The target is a bacterial glycosyltransferase, an enzyme of the kind that transfers sugars onto other molecules. The site considered here is the edge of a beta sheet, together with the helices and loops beside it.

Target sequence: MAQKKPRVVIAVPLATPWIYWRTVAAILELKKPDQVDLMVFQGALVDRARNHLIKQMLCHPMKATHILFLDYDILPPPDTLTKLLTAQKPLITGLYRKRLPPYEFMAFTKKSSGKYEPLSLKPGQTSPLPIDVAGAGCLLIERNVLEKIPSPWFTSEWRGEGHLSEDFSFCEKAREAGFPLFVDPTVRPVHLETVGIGTEPGGGVQFEPMD

The starting design is a 69-residue minibinder: MMNIYILLPKKFVERVLRELKKEDPELYELVEPLITDYDDDHKLFRAPEEKFLEIFKAELKVAYKVAKQ

Predicted starting complex, target first:
Amino acid sequence: MAQKKPRVVIAVPLATPWIYWRTVAAILELKKPDQVDLMVFQGALVDRARNHLIKQMLCHPMKATHILFLDYDILPPPDTLTKLLTAQKPLITGLYRKRLPPYEFMAFTKKSSGKYEPLSLKPGQTSPLPIDVAGAGCLLIERNVLEKIPSPWFTSEWRGEGHLSEDFSFCEKAREAGFPLFVDPTVRPVHLETVGIGTEPGGGVQFEPMD
Amino acid sequence: MMNIYILLPKKFVERVLRELKKEDPELYELVEPLITDYDDDHKLFRAPEEKFLEIFKAELKVAYKVAKQ
């Protein structure tokens, strides 16, 4: 089988007027194949921003083979892109956590009940693992997945008693189209959070989430 | 060499460029040629990585001078 050189768009959706400078630095310092471009889209809801970035990637003259979604508050390890590409999976994510307590993994498996539960990671696991849905904060997607799924790729949906995030909706669409999703447990991005520091009534430290 | 594409709301870019021309004309001359129309609602900032870093360094020089005062 002939190996193709990857051509990658790193895509950052911004629904905010700002990005952590540490995230910008981490993107610039990523180990990269020869052909990588960075695309940032600001001024839309997150799902719309991701869909615009996909359209940009698909129409880009570089004829990108992959898109790597990175959120504005993620610190990817320097070898993130190298490892995710080497896995040669249609969809693969780094392993990172929610920003709010109890800081659960943003990688999920589906129970027989139909509910998603955070991944249970065994010690020493180093190979990519199949999963059912994940956040798109560090997600590498092969071009053919995006070509097979009709636009819009990311949609915010109501499902009975709750809201299905645009990330999970996309993952479900991809699975229904026959594309498995994986997590690489050796790629462990840091998820940044800003907290308020206060004082409890008894004089101890209080941490207040900013959102 | 990485190229950087940043898509921004048109009104936001217009306001920033107007203020930049007044406040830092030298930086304005670096940035303005890198911005083009994208669609009815957006402008595109496009630069190779080295040019992006040049703009960033120019901003840091101003901040450093202010901090020394």
């Amino acid at each position: 089988m002939a190996q193709k050189k990857p051509r990658v768009v790193i895509a950052v959706p911004l629904a905010t007027p700002w990005i952590y400078w540490r995230t910008v630095a981490a993107i610039l310092e990523l180990k990269k194949p020869d052909q990588v471009d960075l695309m940032v889209f600001q001024g839309a809801l997150v799902d719309r921003a991701r869909n615009h970035l996909i359209k940009q990637m698909l129409c880009h003259p570089m004829k990108a083979t992959h898109i790597l979604f990175l959120d504005y508050d993620i610190l990817p390890p320097p070898d993130t892109l190298t490892k995710l590409l080497t896995a040669q999976k249609p969809l693969i994510t780094g392993l990172y956590r929610k920003r709010l307590p109890p800081y659960e993994f943003m990688a999920f498996t589906k129970k027989s009940s139909g509910k998603y539960e955070p991944l249970s990671l065994k010690p020493g696991q180093t190979s990519p693992l199949p999963i059912d849905v994940a956040g798109a904060g560090c997600l590498l997607i092969e071009r053919n997945v995006l070509e097979k799924i009709p636009s819009p790729w990311f949609t915010s949906e109501w499902r009975g008693e709750g809201h299905l995030s645009e990330d999970f909706s996309f993952c479900e669409k991809a699975r229904e189209a026959g594309f498995p999703l994986f997590v690489d447990p050796t790629v462990r991005p840091v998820h940044l959070e800003t907290v308020g520091i206060g004082t409890e009534p008894g004089g101890g430290v209080q941490f207040e989430p900013m959102d | 060499m990485m190229n950087i594409y940043i898509l921004l709301p048109k009104k936001f870019v217009e306001r920033v460029l107007r203020e930049l021309k007044k406040e830092d004309p030298e930086l304005y001359e670096l940035v303005e040629p890198l911005i083009t129309d994208y669609d009815d609602d957006h402008k595109l900032f496009r630069a190779p990585e080295e040019k992006f870093l040049e703009i960033f360094k120019a901003e840091l020089k101003v901040a450093y001078k202010v901090a020394k005062q």

The binder's first strand runs along the target's edge strand, with Asn3, Tyr5 and Leu7 making backbone hydrogen bonds to target Leu38, Val40 and Gln42. Each trial alters the working design, meaning the best one so far, and is compared with it. All structures and effects on binding described here are computed, and confirming them would take experiments.

## Trial 1: Position 4

Changing binder Ile4 to Val, in the first strand, leaves the modelled interface essentially unchanged. Both side chains rest against target Leu38, so isoleucine's extra carbon appears dispensable. The working design keeps Ile4.

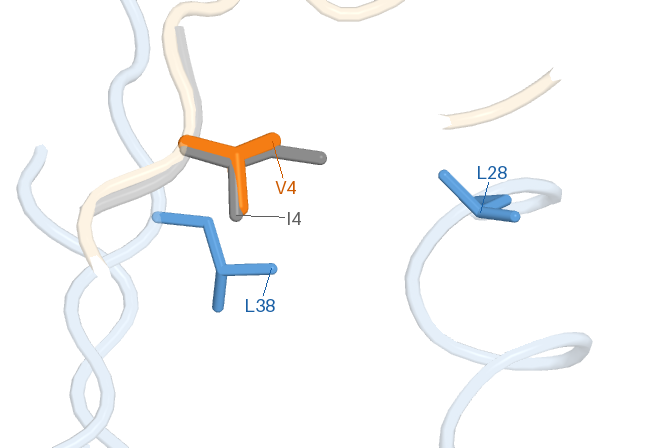
Ile4 to Val, with the old side chain in gray, the new one in orange, and target Leu28 and Leu38 in blue. Here and below, any dashes link polar atoms that lie close in one sampled model; the text goes by what most predictions agree on, which may be fewer bonds.

## Trial 2: Position 6

With binder Ile6 to Thr, the modelled interface deteriorates sharply. Ile6 lies against target Val40, whereas the variant cannot be placed reliably on the target. Threonine suits strands, but its hydroxyl probably sits poorly in this hydrophobic contact. Ile6 stays.

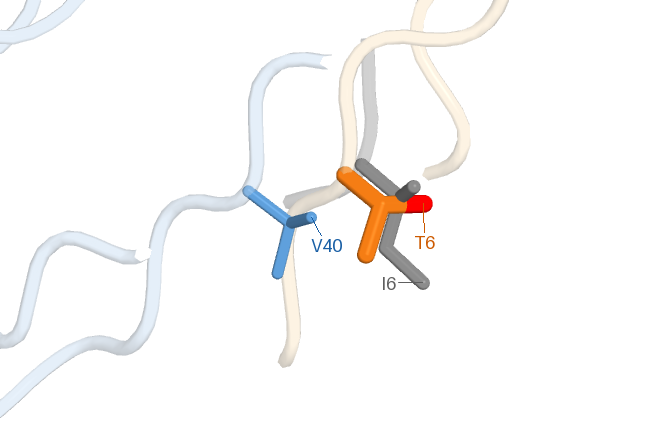
Ile6 to Thr beside target Val40, with the variant laid onto the earlier design's pose.

## Trial 3: Positions 2 and 4

Binder Met2 to Phe and Ile4 to Phe together make the modelled interface deteriorate severely. Met2, in the opening loop, nestles among target Lys32, Val36, Asp37 and Leu38, and Ile4 also touches Leu38. The variant has no dependable binding position. Rigid rings may crowd this spot, though neither can be blamed separately, and both are dropped.

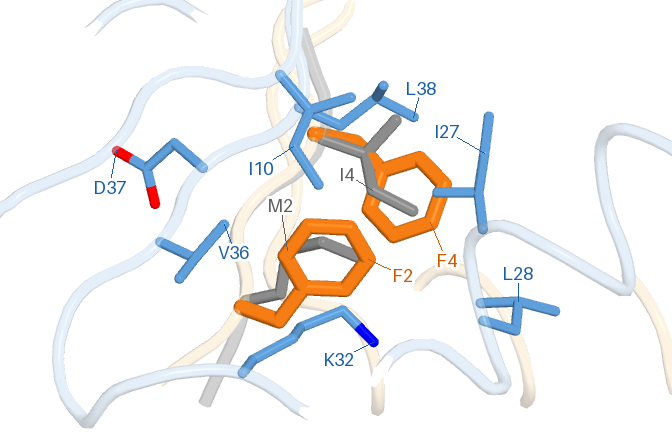
Met2 to Phe and Ile4 to Phe, with target residues including Leu28, Lys32, Val36, Asp37 and Leu38.

## Trial 4: The second and third strands

The modelled interface deteriorates when binder Tyr38 to Asp is paired with His42 to Asn. His42 leans on target Phe41, while Tyr38 has no consistent partner. The variant's placement is uncertain, so the loss of ring packing at Phe41 is only a possible explanation. Neither substitution is kept.

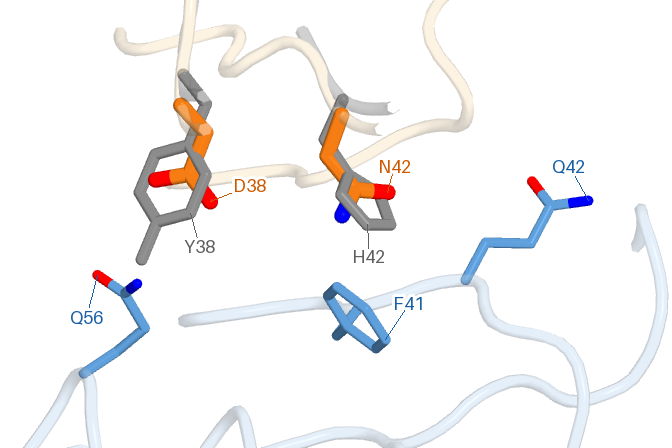
His42 to Asn and Tyr38 to Asp near target Phe41, Gln42 and Gln56.

## Trial 5: Position 3

After binder Asn3 to Phe, the modelled interface is about the same. Either residue hydrogen bonds to target Asp37 and Leu38 through its backbone, which likely explains why such different side chains are tolerated. The working design retains Asn3.

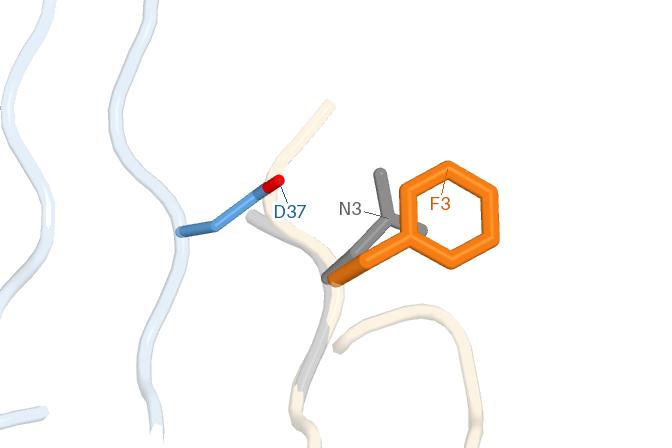
Asn3 to Phe beside target Asp37.

## Trial 6: Position 49

Binder Glu49 to Arg reverses a charge in the third helix, and the modelled interface deteriorates. Arginine keeps the contact with target Leu28 and adds a salt bridge to target Glu29, but binder Met2 loses its hold on target Val36, Asp37 and Leu38. That lost packing may outweigh the new charge pair. Glu49 stays.

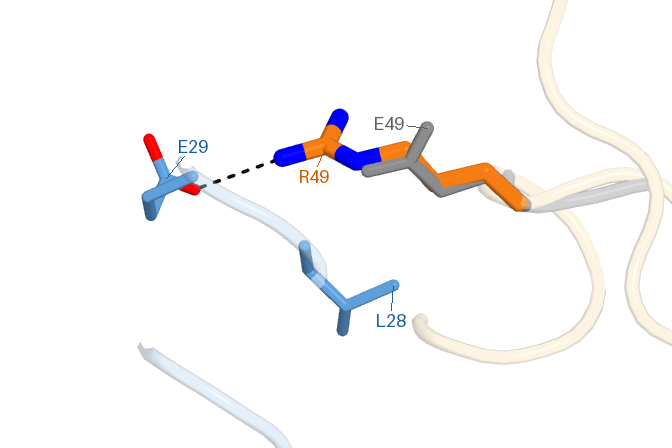
Glu49 to Arg near target Leu28 and Glu29.

## Trial 7: Positions 7 and 8

With binder Leu7 to Thr and Leu8 to Ala, both in the first strand, the modelled interface improves greatly. Thr7 preserves the backbone bonds to target Val40 and Gln42 and the packing against Phe41, and adds a hydrogen bond to target Gln56. Binder Tyr38 now also touches and hydrogen bonds to Gln56. Ala8 only grazes Gln42, where Leu8 made fuller contact.

A short polar side chain plausibly suits Gln56's amide better than leucine does, although this trial cannot separate the substitutions. Both enter the working design.

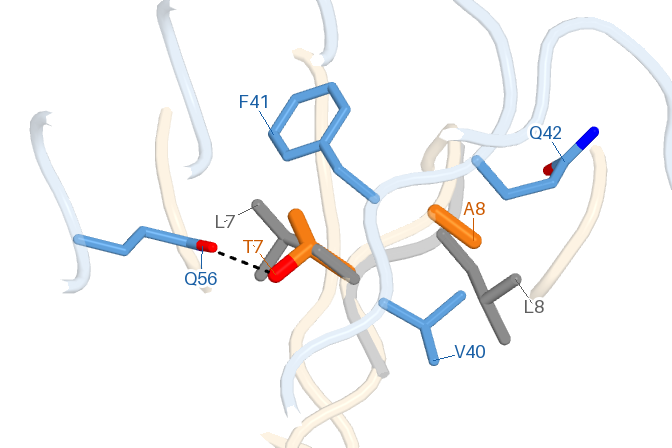
Leu7 to Thr and Leu8 to Ala with target Val40, Phe41, Gln42 and Gln56.

## Trial 8: Positions 3, 12 and 53

This trial combines binder Asn3 to Gln, Phe12 to Glu and Leu53 to Arg, and the modelled interface improves. Gln3 keeps the same backbone bonds. In the first helix, Glu12 only brushes target Pro17 and Gln42, whereas Phe12 rested on Pro17.

In the third helix, Leu53 hardly reached target Leu28. Arg53 lies against it, hydrogen bonds to its backbone and forms a salt bridge with target Glu29. Binder Phe52 and Phe56 also gain contact with Leu28, and Phe56 with target Val24, while binder Met2 releases Leu38 and Glu49 releases Leu28. A better-seated helix may explain the gain, though no substitution is tested alone. All three carry forward.

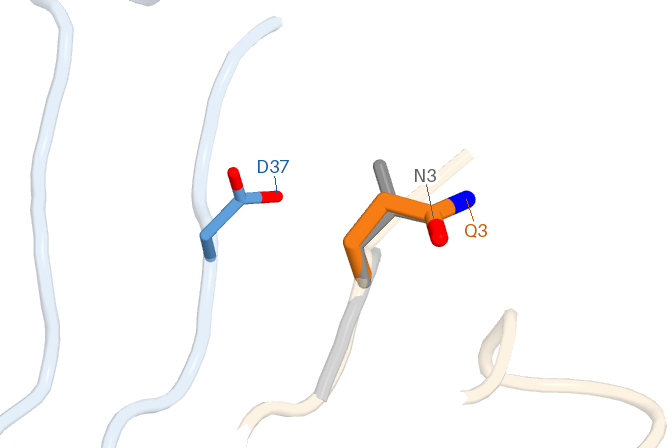
Asn3 to Gln beside target Asp37.

## Trial 9: Tryptophan at position 4

Binder Ile4 to Trp makes the modelled interface deteriorate sharply. The large ring reaches target Leu28 as well as Leu38, and binder Tyr5 gains a hydrogen bond to target His60. However, binder Phe52 loses target Val24 and Leu28, and Tyr38 loses its hydrogen bond to target Gln56. Tryptophan seems to take space the third helix needs, and Ile4 remains.

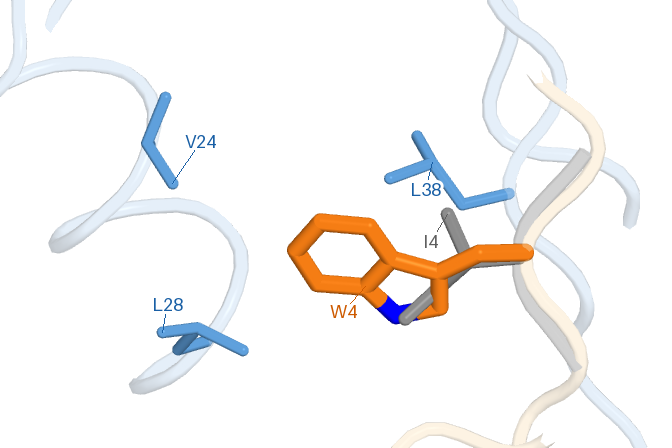
Ile4 to Trp with target Val24, Leu28 and Leu38.

## Trial 10: Asparagine at position 4

On changing binder Ile4 to Asn, the modelled interface deteriorates greatly. No trustworthy arrangement of the complex emerges, and a polar amide is presumably a poor partner for target Leu38. Alongside the valine and aromatic variants, this suggests a need for a modestly sized hydrophobic residue. Ile4 is kept.

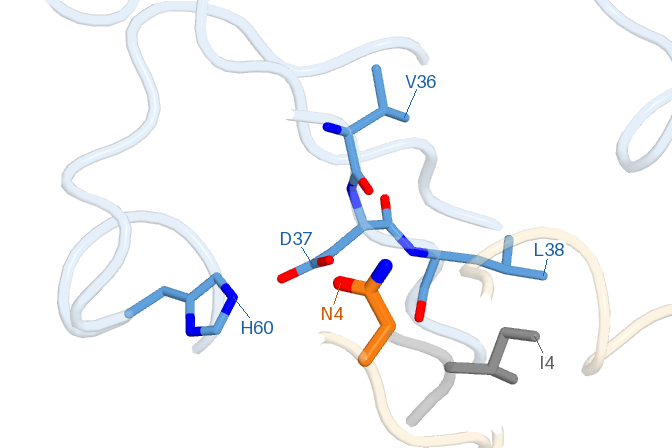
Ile4 to Asn, laid onto the earlier design's pose, with target Val36, Asp37, Leu38 and His60.

## Trial 11: Position 42

The modelled interface improves with binder His42 to Phe, in the third strand. Both rings meet target Phe41, but the less polar phenylalanine is probably the better match. Elsewhere, binder Gln3, Glu49 and Phe52 gain packing against target Asp37, Leu28 and Trp21, respectively. Binder Ala8 and Phe56 lose touch with target Gln42 and Val24, and Arg53 gives up its bond to the Leu28 backbone. Phe42 joins the working design.

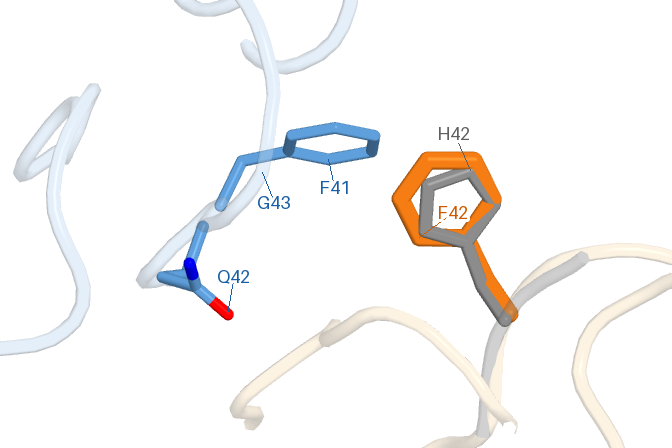
His42 to Phe with target Phe41, Gln42 and Gly43.

## Trial 12: Positions 1, 39 and 54

Binder Met1 to Gly, Asp39 to Ser and Glu54 to Lys leave the modelled interface much as it was. Position 1 only skims target Asp37 either way, and the other two have no lasting target contact. Binder Ala8 regains contact with target Gln42 without evident benefit, and the substitutions are set aside.

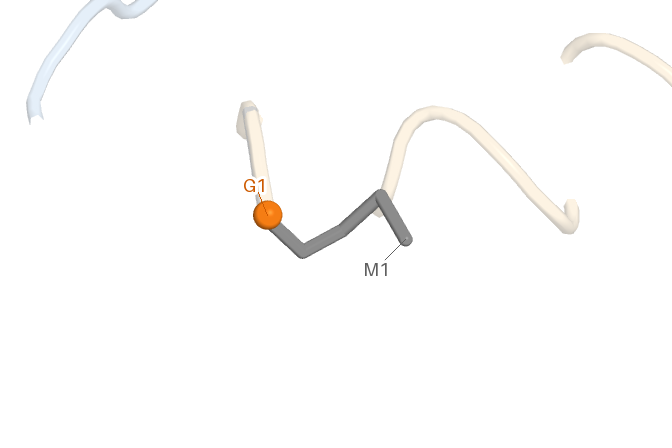
Met1 to Gly, with no target residue close enough to be drawn.

## Trial 13: Position 46

The modelled interface holds steady after binder Arg46 to Lys. This third-strand position keeps its positive charge, and neither side chain consistently reaches the target. Arg46 stays.

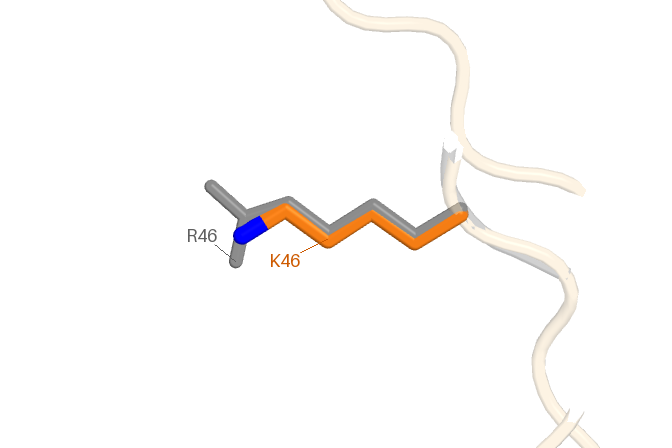
Arg46 to Lys, with no target residue near enough to show.

## Trial 14: Positions 3, 7 and 59

With binder Gln3 to Glu, Thr7 to Leu and Glu59 to Phe, the modelled interface deteriorates. The strand's backbone bonds survive, but Leu7 has no hydroxyl to offer target Gln56, and binder Tyr38 loses that partner too. Glu3 stops packing against the like-charged target Asp37, and Phe59 lacks Glu59's contact with target Trp21.

Gains elsewhere, including binder Phe56 against target Val24 and Ala25, apparently do not compensate. The result fits a role for Gln56, though any of the substitutions could contribute. None is kept.

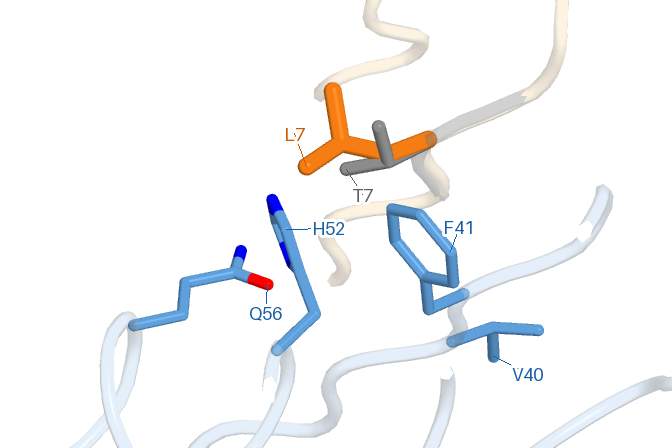
Thr7 to Leu with target Val40, Phe41, His52 and Gln56.

## Trial 15: Position 29

Changing the binder's own Glu29 to Gly makes no appreciable difference to the modelled interface. Neither residue engages the target steadily from this spot in the second helix, so the working design stands.

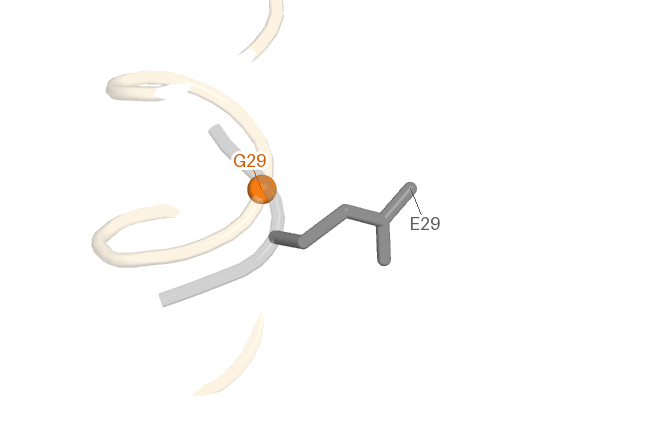
Binder Glu29 to Gly, with no target residue close enough to appear.

## The final design and what the target favors

The best design overall is the one from trial 11, whose modelled interface is greatly improved over the start and is predicted with confidence. It carries Asn3 to Gln, Leu7 to Thr, Leu8 to Ala, Phe12 to Glu, His42 to Phe and Leu53 to Arg.

Final sequence: MMQIYITAPKKEVERVLRELKKEDPELYELVEPLITDYDDDFKLFRAPEEKFREIFKAELKVAYKVAKQ

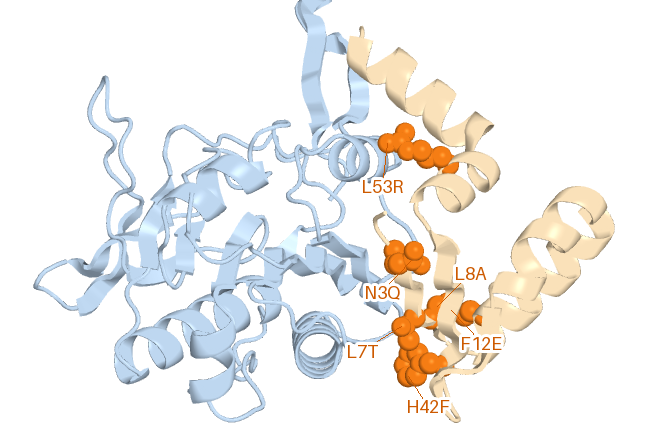
The final complex, with the target in pale blue, the binder in pale orange and side chains that differ from the start as orange spheres.

The predictions favor a binder that extends the target's sheet through the backbone of positions 3, 5 and 7. Between these, they favor compact hydrophobic side chains: isoleucine or valine at 4 against target Leu38, and isoleucine at 6 against target Val40. Binder Thr7 and Tyr38 supply hydrogen bonds to target Gln56, and phenylalanine at binder position 42 suits target Phe41.

The binder's third helix covers the neighboring target helix. Its Phe52, Phe56 and Leu60 meet the hydrophobic patch of target Trp21, Val24, Ala25 and Leu28, while its Arg53 and Tyr64 offer target Glu29 a salt bridge and a hydrogen bond.

The predictions disfavor polar residues at binder positions 4 and 6, a bulky ring at 4, and arginine at 49. More broadly, they argue against adding a contact at the expense of existing packing or the hydrogen bonds to target Gln56.